The target is a MaoC-like domain-containing protein.

Target sequence: MSVNSADLAVGTEIGSRTLEISRADLVKYAGASGDFNPIHWNDRFAREVELPGVIAHGMFTMGAAVQLVTDWIGDPGAVVSYGTRFTKPVPVADIDGAPGAVVEVTGVVGALNNDAGTARIDLTVTLDGQKVLVKAQAVVRLT

Starting binder sequence: ESVEERIVRLLRERGRIYRTSDRRVIDVEVVRAGDRYLVIVRYRDSDGEESVAMIVVDKDANLL

The predicted pose of the binder on its target:
Amino acid sequence: MSVNSADLAVGTEIGSRTLEISRADLVKYAGASGDFNPIHWNDRFAREVELPGVIAHGMFTMGAAVQLVTDWIGDPGAVVSYGTRFTKPVPVADIDGAPGAVVEVTGVVGALNNDAGTARIDLTVTLDGQKVLVKAQAVVRLT
Amino acid sequence: ESVEERIVRLLRERGRIYRTSDRRVIDVEVVRAGDRYLVIVRYRDSDGEESVAMIVVDKDANLL
């Protein structure tokens, strides 16, 4: 499905999705990124430094969340910029038969730029109703 | 100067803790676990939005 700029207004909802994050996802991401910080894989260390256990890499959560935008626009190459700040950790439990963390993502059109032919998509990314990202904004080229 | 203070100083010198035109550091906390340290940096943006970065280092502020 292609997105037509004539169909968009500030406030247009682009959709939502649920992200299930596992300890295995974090192991794969650590290998791919080179980020082996023990708060992302060592439960004893994470608790010793007063975290609630292993937490997701902020960049993993950021990357997983923007998939809502790239699926919506149908072209990952249409994303011209994407940024966020991290506000709360995402603990990822190790419970057999259950998701490690369940993150909700929703997206809305926050701005339109007709001269540039772009839209800014504002993402709301929450764990248990609490934001884990702030200013999560992707600018996409509309064509 | 404590180990914690040295770690923060080194992280600032190495550009791992810094302010920018759109955000500033409002708090730095260091939590020790054995020979490793979790450094929690809180920022505030110009519009009042707060955020956090977490850095794990050894006593010489080398990233793990």

All structures and binding outcomes described here are computed, not measured.

Trial 1 introduces Leu38His and Asp47Lys into the starting binder, which is the first baseline. The predicted outcome is little change in affinity. Binder position 38 loses its packing against target Val49 and Leu51, and position 47 its salt bridge to target Lys135. The binder adopts a different pose, so the original one may still need these contacts. Neither substitution is kept.

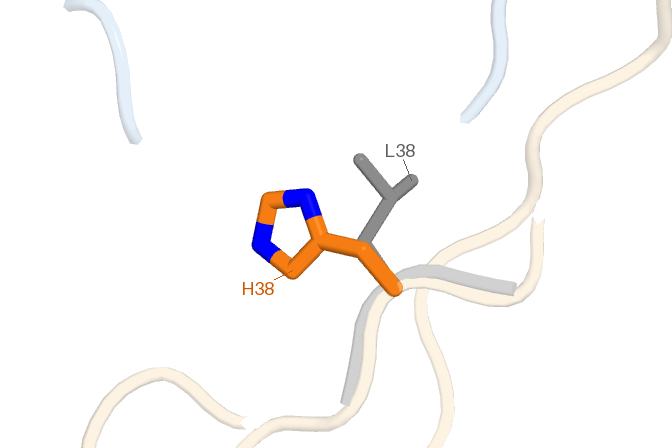
Leu38His, with the old binder overlaid on the new pose, the old side chain gray and the new orange; target residues, blue in other close-ups, are too distant to appear. In every panel, a dashed line is a polar contact in that particular model; the discussion ignores those that don't recur across predictions.

In trial 2, the binder bearing Val56Glu is predicted to fall far below the baseline. Val56, on the binder's third strand, rests against target Asn37, Pro38 and Phe45, whereas the variant cannot be placed reliably. A longer, charged side chain probably suits this largely nonpolar patch poorly.

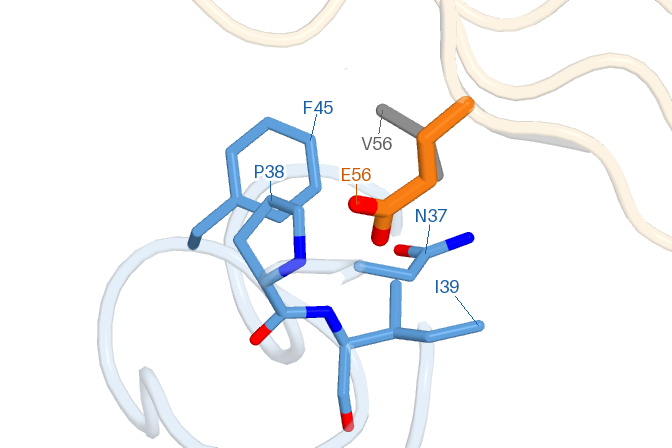
Val56Glu overlaid on the earlier pose, with target Asn37, Pro38, Ile39 and Phe45.

Trial 3 combines Ala33Tyr and Gly34Tyr, and the computed consequence is preserved binding. Binder Ala33 lies against target Phe45 and Glu48, and Gly34 grazes that glutamate. Neither tyrosine finds a lasting contact, and the pose changes, perhaps to accommodate their bulk. The baseline stands.

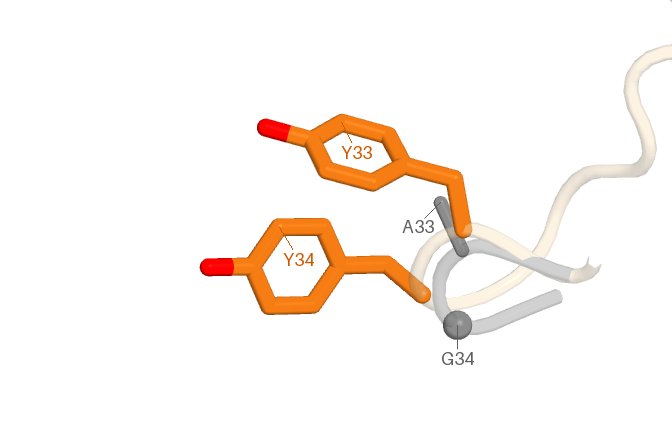
Ala33Tyr and Gly34Tyr, with the old binder overlaid on the new pose.

In trial 4, the predicted effect of Asp47Ala on binding is strongly negative. Alanine removes the binder loop's salt bridge to target Lys135, and no dependable pose remains. This charge pair probably anchors the original arrangement, consistent with lysine being tolerated here in a binder that docks differently.

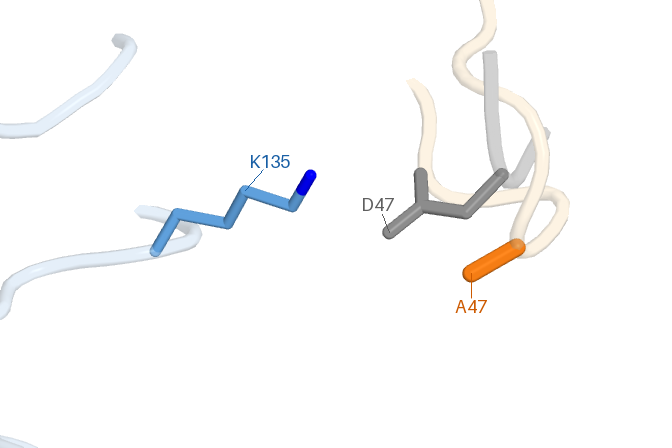
Asp47Ala beside target Lys135.

Trial 5 tests Ala33Ser, which makes no appreciable difference to modelled complex formation. Serine keeps the first strand's contacts with target Phe45 and Glu48 and hydrogen-bonds to the latter, while binder Met54 gains contact with target Pro89. The new bond may merely replace one to water. Alanine stays.

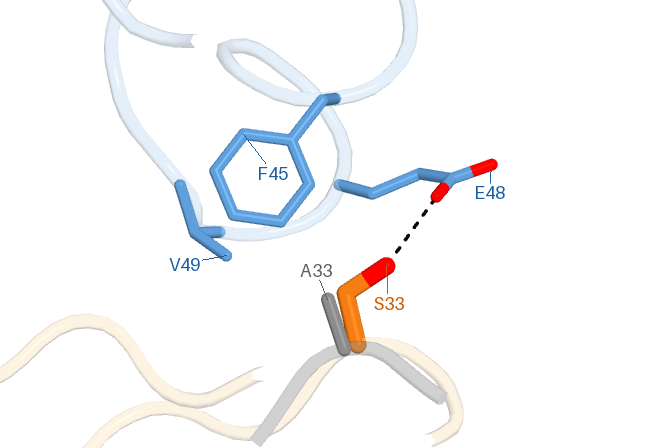
Ala33Ser with target Phe45, Glu48 and Val49.

In trial 6, Val31Leu appears to leave predicted binding unchanged. Both side chains reach from the first strand to target Val49 and Glu50, so the extra carbon finds no new partner. It is not carried forward.

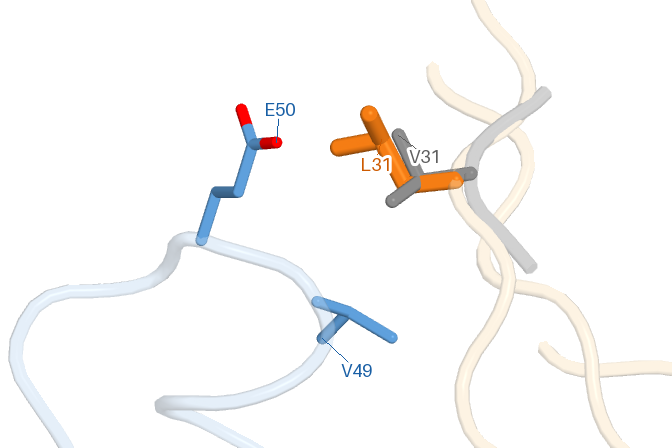
Val31Leu with target Val49 and Glu50.

Trial 7 pairs the binder substitutions Glu50His and Val56Leu, and the predicted outcome is a loss of affinity. Position 50, previously in marginal contact, forms a backbone hydrogen bond to target Thr87. Leu56 keeps valine's partners, but binder Leu38 loses target Leu51. Added bulk at 56 may displace the sheet, although the two substitutions cannot be separated.

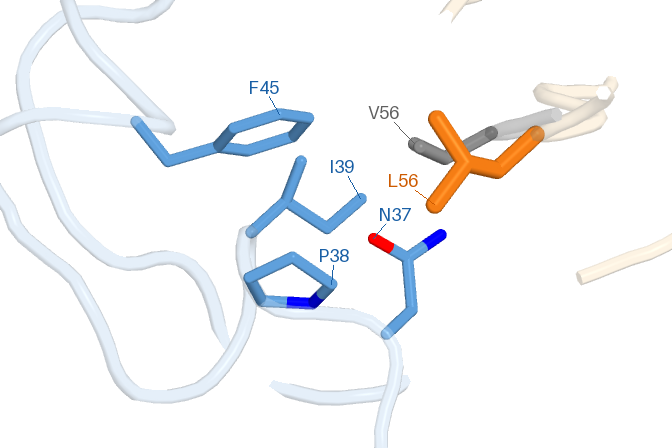
Val56Leu with target Asn37, Pro38, Ile39 and Phe45.

In trial 8, the binder bearing Arg36Pro greatly underperforms the baseline in the predictions. Arg36, on the binder's second strand, leans on target Phe45, while the variant has no well-defined placement. Proline lacks both the long side chain and a backbone amide hydrogen, so it may lose that contact and distort the strand.

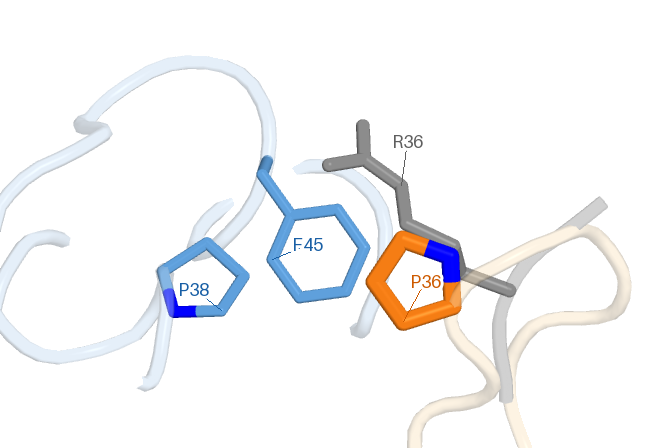
Arg36Pro overlaid on the earlier pose, with target Pro38 and Phe45.

Trial 9 makes Asp45Leu, with the expected consequence that binding is preserved. This second-strand position trades a salt bridge to target Lys135 for packing against target Arg85 and Lys135. Their aliphatic stems plausibly offer leucine enough contact to compensate. The baseline retains aspartate.

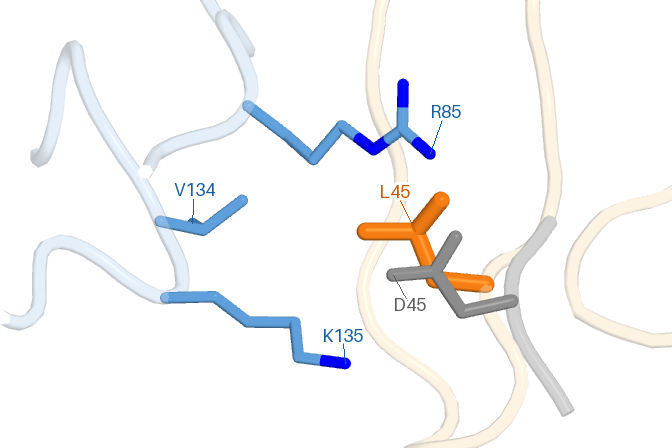
Asp45Leu with target Arg85, Val134 and Lys135.

In trial 10, the effect of Val52His on computed binding is positive. This third-strand position keeps its backbone-to-backbone hydrogen bond with target Phe86. Where valine packs only against target Thr87, histidine spans Phe86, Thr87 and Lys88 and hydrogen-bonds to the Thr87 backbone. A flat, polar ring seems to complement this stretch, and the variant becomes the baseline.

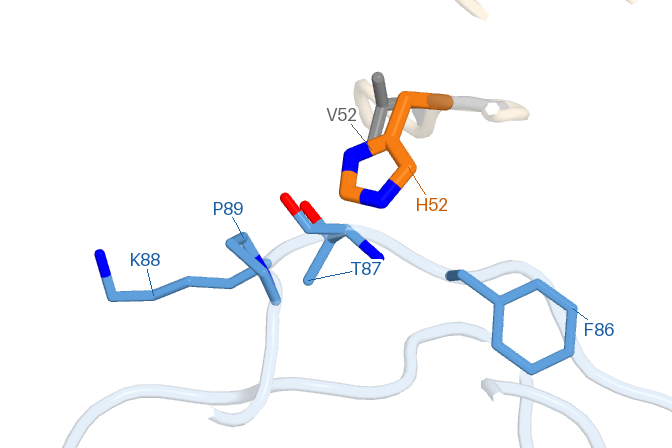
Val52His with target Phe86, Thr87, Lys88 and Pro89.

Trial 11 combines Tyr18Arg and Val31Arg, giving a predicted gain in complex formation. Binder Arg31 still lies against target Val49 and Glu50 and adds hydrogen bonds to their backbone, while binder Glu29 no longer sits near the like-charged target Glu50. Position 18 has no persistent target contact before or after. The contacts suggest a role for Arg31, but neither substitution is tested alone. Both enter the baseline.

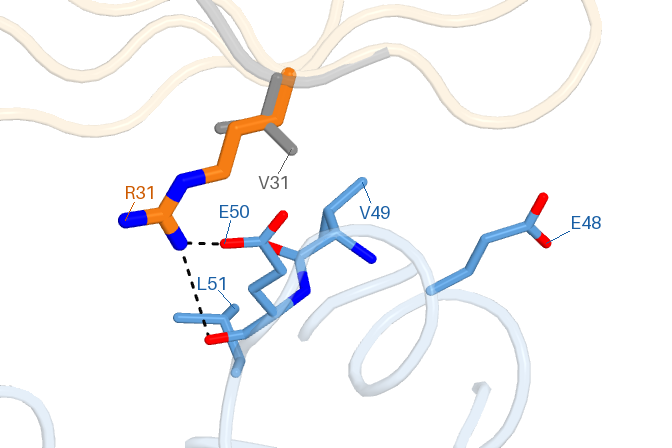
Val31Arg with target Glu48, Val49, Glu50 and Leu51.

In trial 12, Ile55Val appears to have no effect on modelled binding. Either residue only brushes target Asn37 from the third strand, so removing a carbon probably matters little. Isoleucine stays.

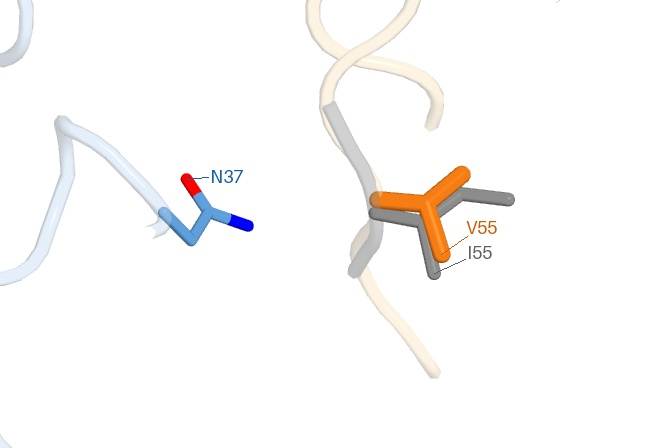
Ile55Val near target Asn37.

Trial 13 tests Arg23Glu, and the predicted outcome is essentially unchanged affinity. This first-strand residue remains against target Arg85, and a like-charge approach becomes a salt bridge. The contacts do not explain why this brings no gain, and the baseline keeps arginine.

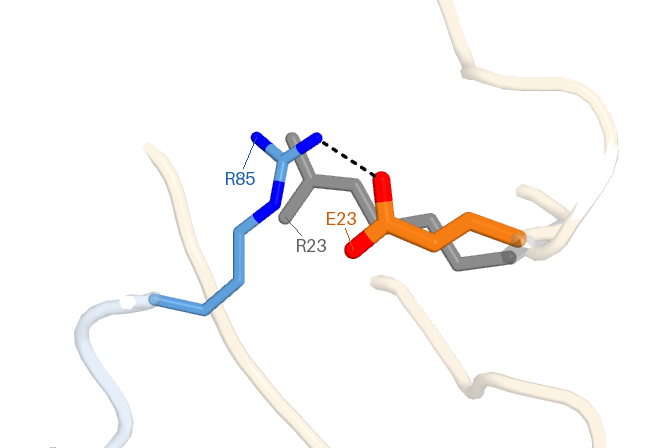
Arg23Glu beside target Arg85.

In trial 14, the binder bearing Arg23Pro and Glu50Asp is predicted to perform like the baseline. Proline touches target Arg85 without the like charge, and aspartate keeps the backbone hydrogen bond that binder Glu50 now makes to target Thr87. Target Arg85 loses its salt bridge with binder Asp22 but gains contacts with binder Asp45 and Ser51, possibly an even exchange. Neither substitution is retained.

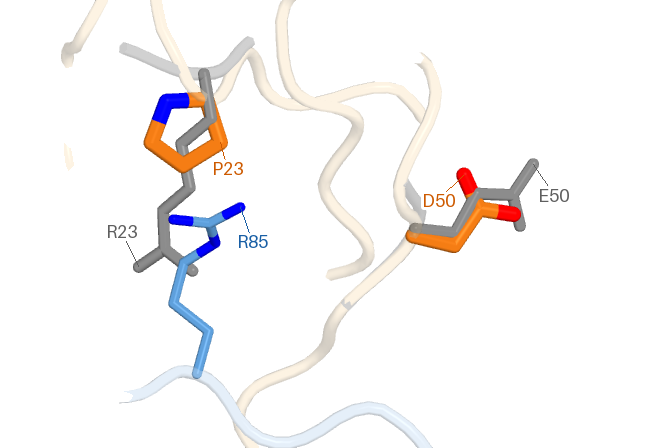
Binder Glu50Asp and Arg23Pro with target Arg85.

Trial 15 introduces Ser51Arg, and the computed consequence is greatly weakened binding. Binder Ser51 sits on the third strand, lightly touching target Arg85, Phe86 and Thr87. With arginine, no reliable complex emerges, perhaps because a long cation crowds this spot and repels target Arg85.

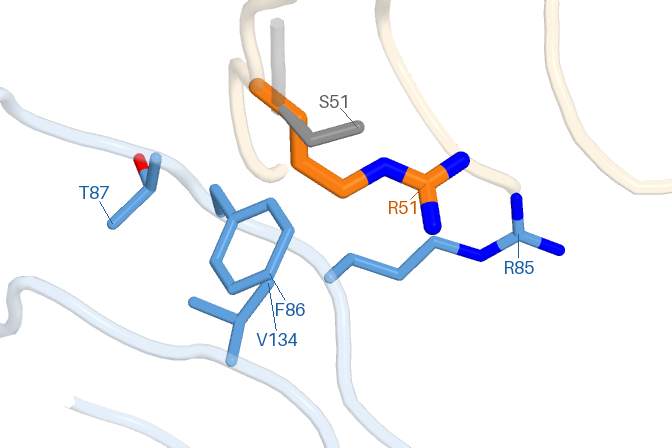
Ser51Arg with target Arg85, Phe86, Thr87 and Val134.

Trial 16 applies Ala33Ser to the current baseline, and its predicted effect is neutral. As in trial 5, serine keeps alanine's contacts with target Phe45 and Glu48 and adds a hydrogen bond to Glu48. Either small residue seems to fit, and alanine remains.

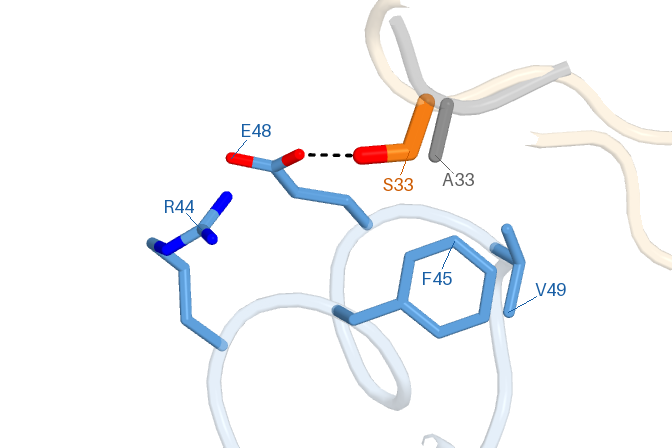
Ala33Ser with target Arg44, Phe45, Glu48 and Val49.

Trial 17 pairs Ser51Lys with His52Phe, producing a large loss in modelled complex formation. Lysine packs against target Arg85 and Val134, while phenylalanine keeps histidine's backbone pairing and packing and also reaches target Pro89. However, target Arg85 loses binder Asp22 and Arg23, and target Lys135 loses binder Asp47. A long cation at 51 may disrupt this charge network, in keeping with trial 15, though phenylalanine could also contribute.

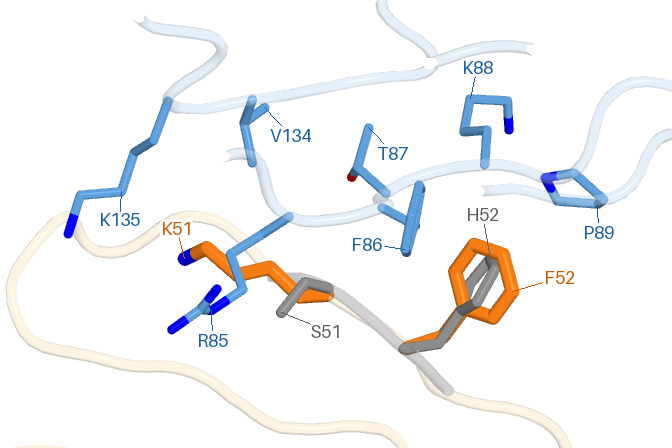
Ser51Lys and His52Phe with target Arg85 through Pro89, Val134 and Lys135.

In trial 18, Met54Phe appears to leave predicted binding much the same. Methionine extends from the third strand to target Ile39 and Leu51, and the ring additionally reaches target Ile55. This hydrophobic patch seems to accept either shape. Methionine is kept.

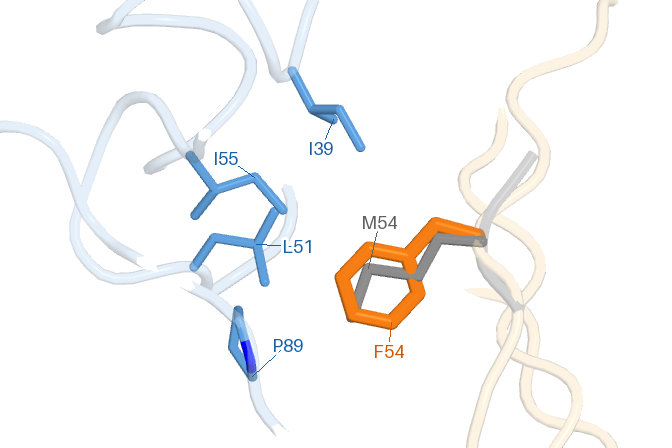
Met54Phe with target Ile39, Leu51, Ile55 and Pro89.

Trial 19 tests Val56Ala, and the predicted outcome is a gain of affinity. Alanine gives up target Pro38 and Phe45 but stays against Asn37, to which binder Met54 now makes a backbone hydrogen bond. Elsewhere, binder Arg31 loses its bond to the target Glu50 backbone, binder Glu29 again nears that glutamate, and binder Leu38 loses target Leu51. A smaller residue may let the third strand settle closer, which would fit the poorer results with glutamate and leucine. The substitution is kept.

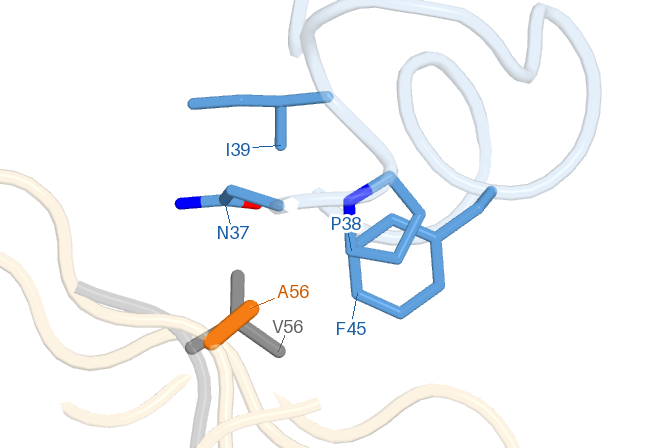
Val56Ala with target Asn37, Pro38, Ile39 and Phe45.

The best design overall carries Tyr18Arg, Val31Arg, Val52His and Val56Ala. It is predicted to bind far better than the starting binder, with a confidently modelled interface.

Final binder sequence: ESVEERIVRLLRERGRIRRTSDRRVIDVEVRRAGDRYLVIVRYRDSDGEESHAMIAVDKDANLL

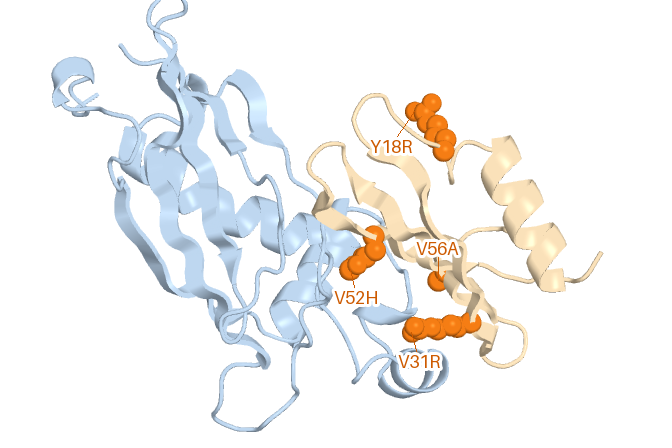
The final complex, with the target pale blue, the binder pale orange and side chains differing from the start as orange spheres.

The predictions favor a binder whose third strand hydrogen-bonds through its backbone to target Phe86, Thr87 and Asn37. Along that strand, they favor a small serine at 51, histidine at 52, a hydrophobic methionine or phenylalanine at 54, and alanine at 56. On the other strands, binder Arg31 (introduced together with Arg18) engages target Val49 and Glu50, while a small residue at 33 and arginine at 36 meet target Phe45. Binder Asp22 and Asp47 pair with target Arg85 and Lys135, respectively, and Asp47 seems the more important for this pose.

The predictions disfavor long cations at binder position 51, charge or probably extra bulk at 56, proline at 36 and alanine at 47. Additional contacts at 23, 33 or 54 bring no evident gain in computed binding.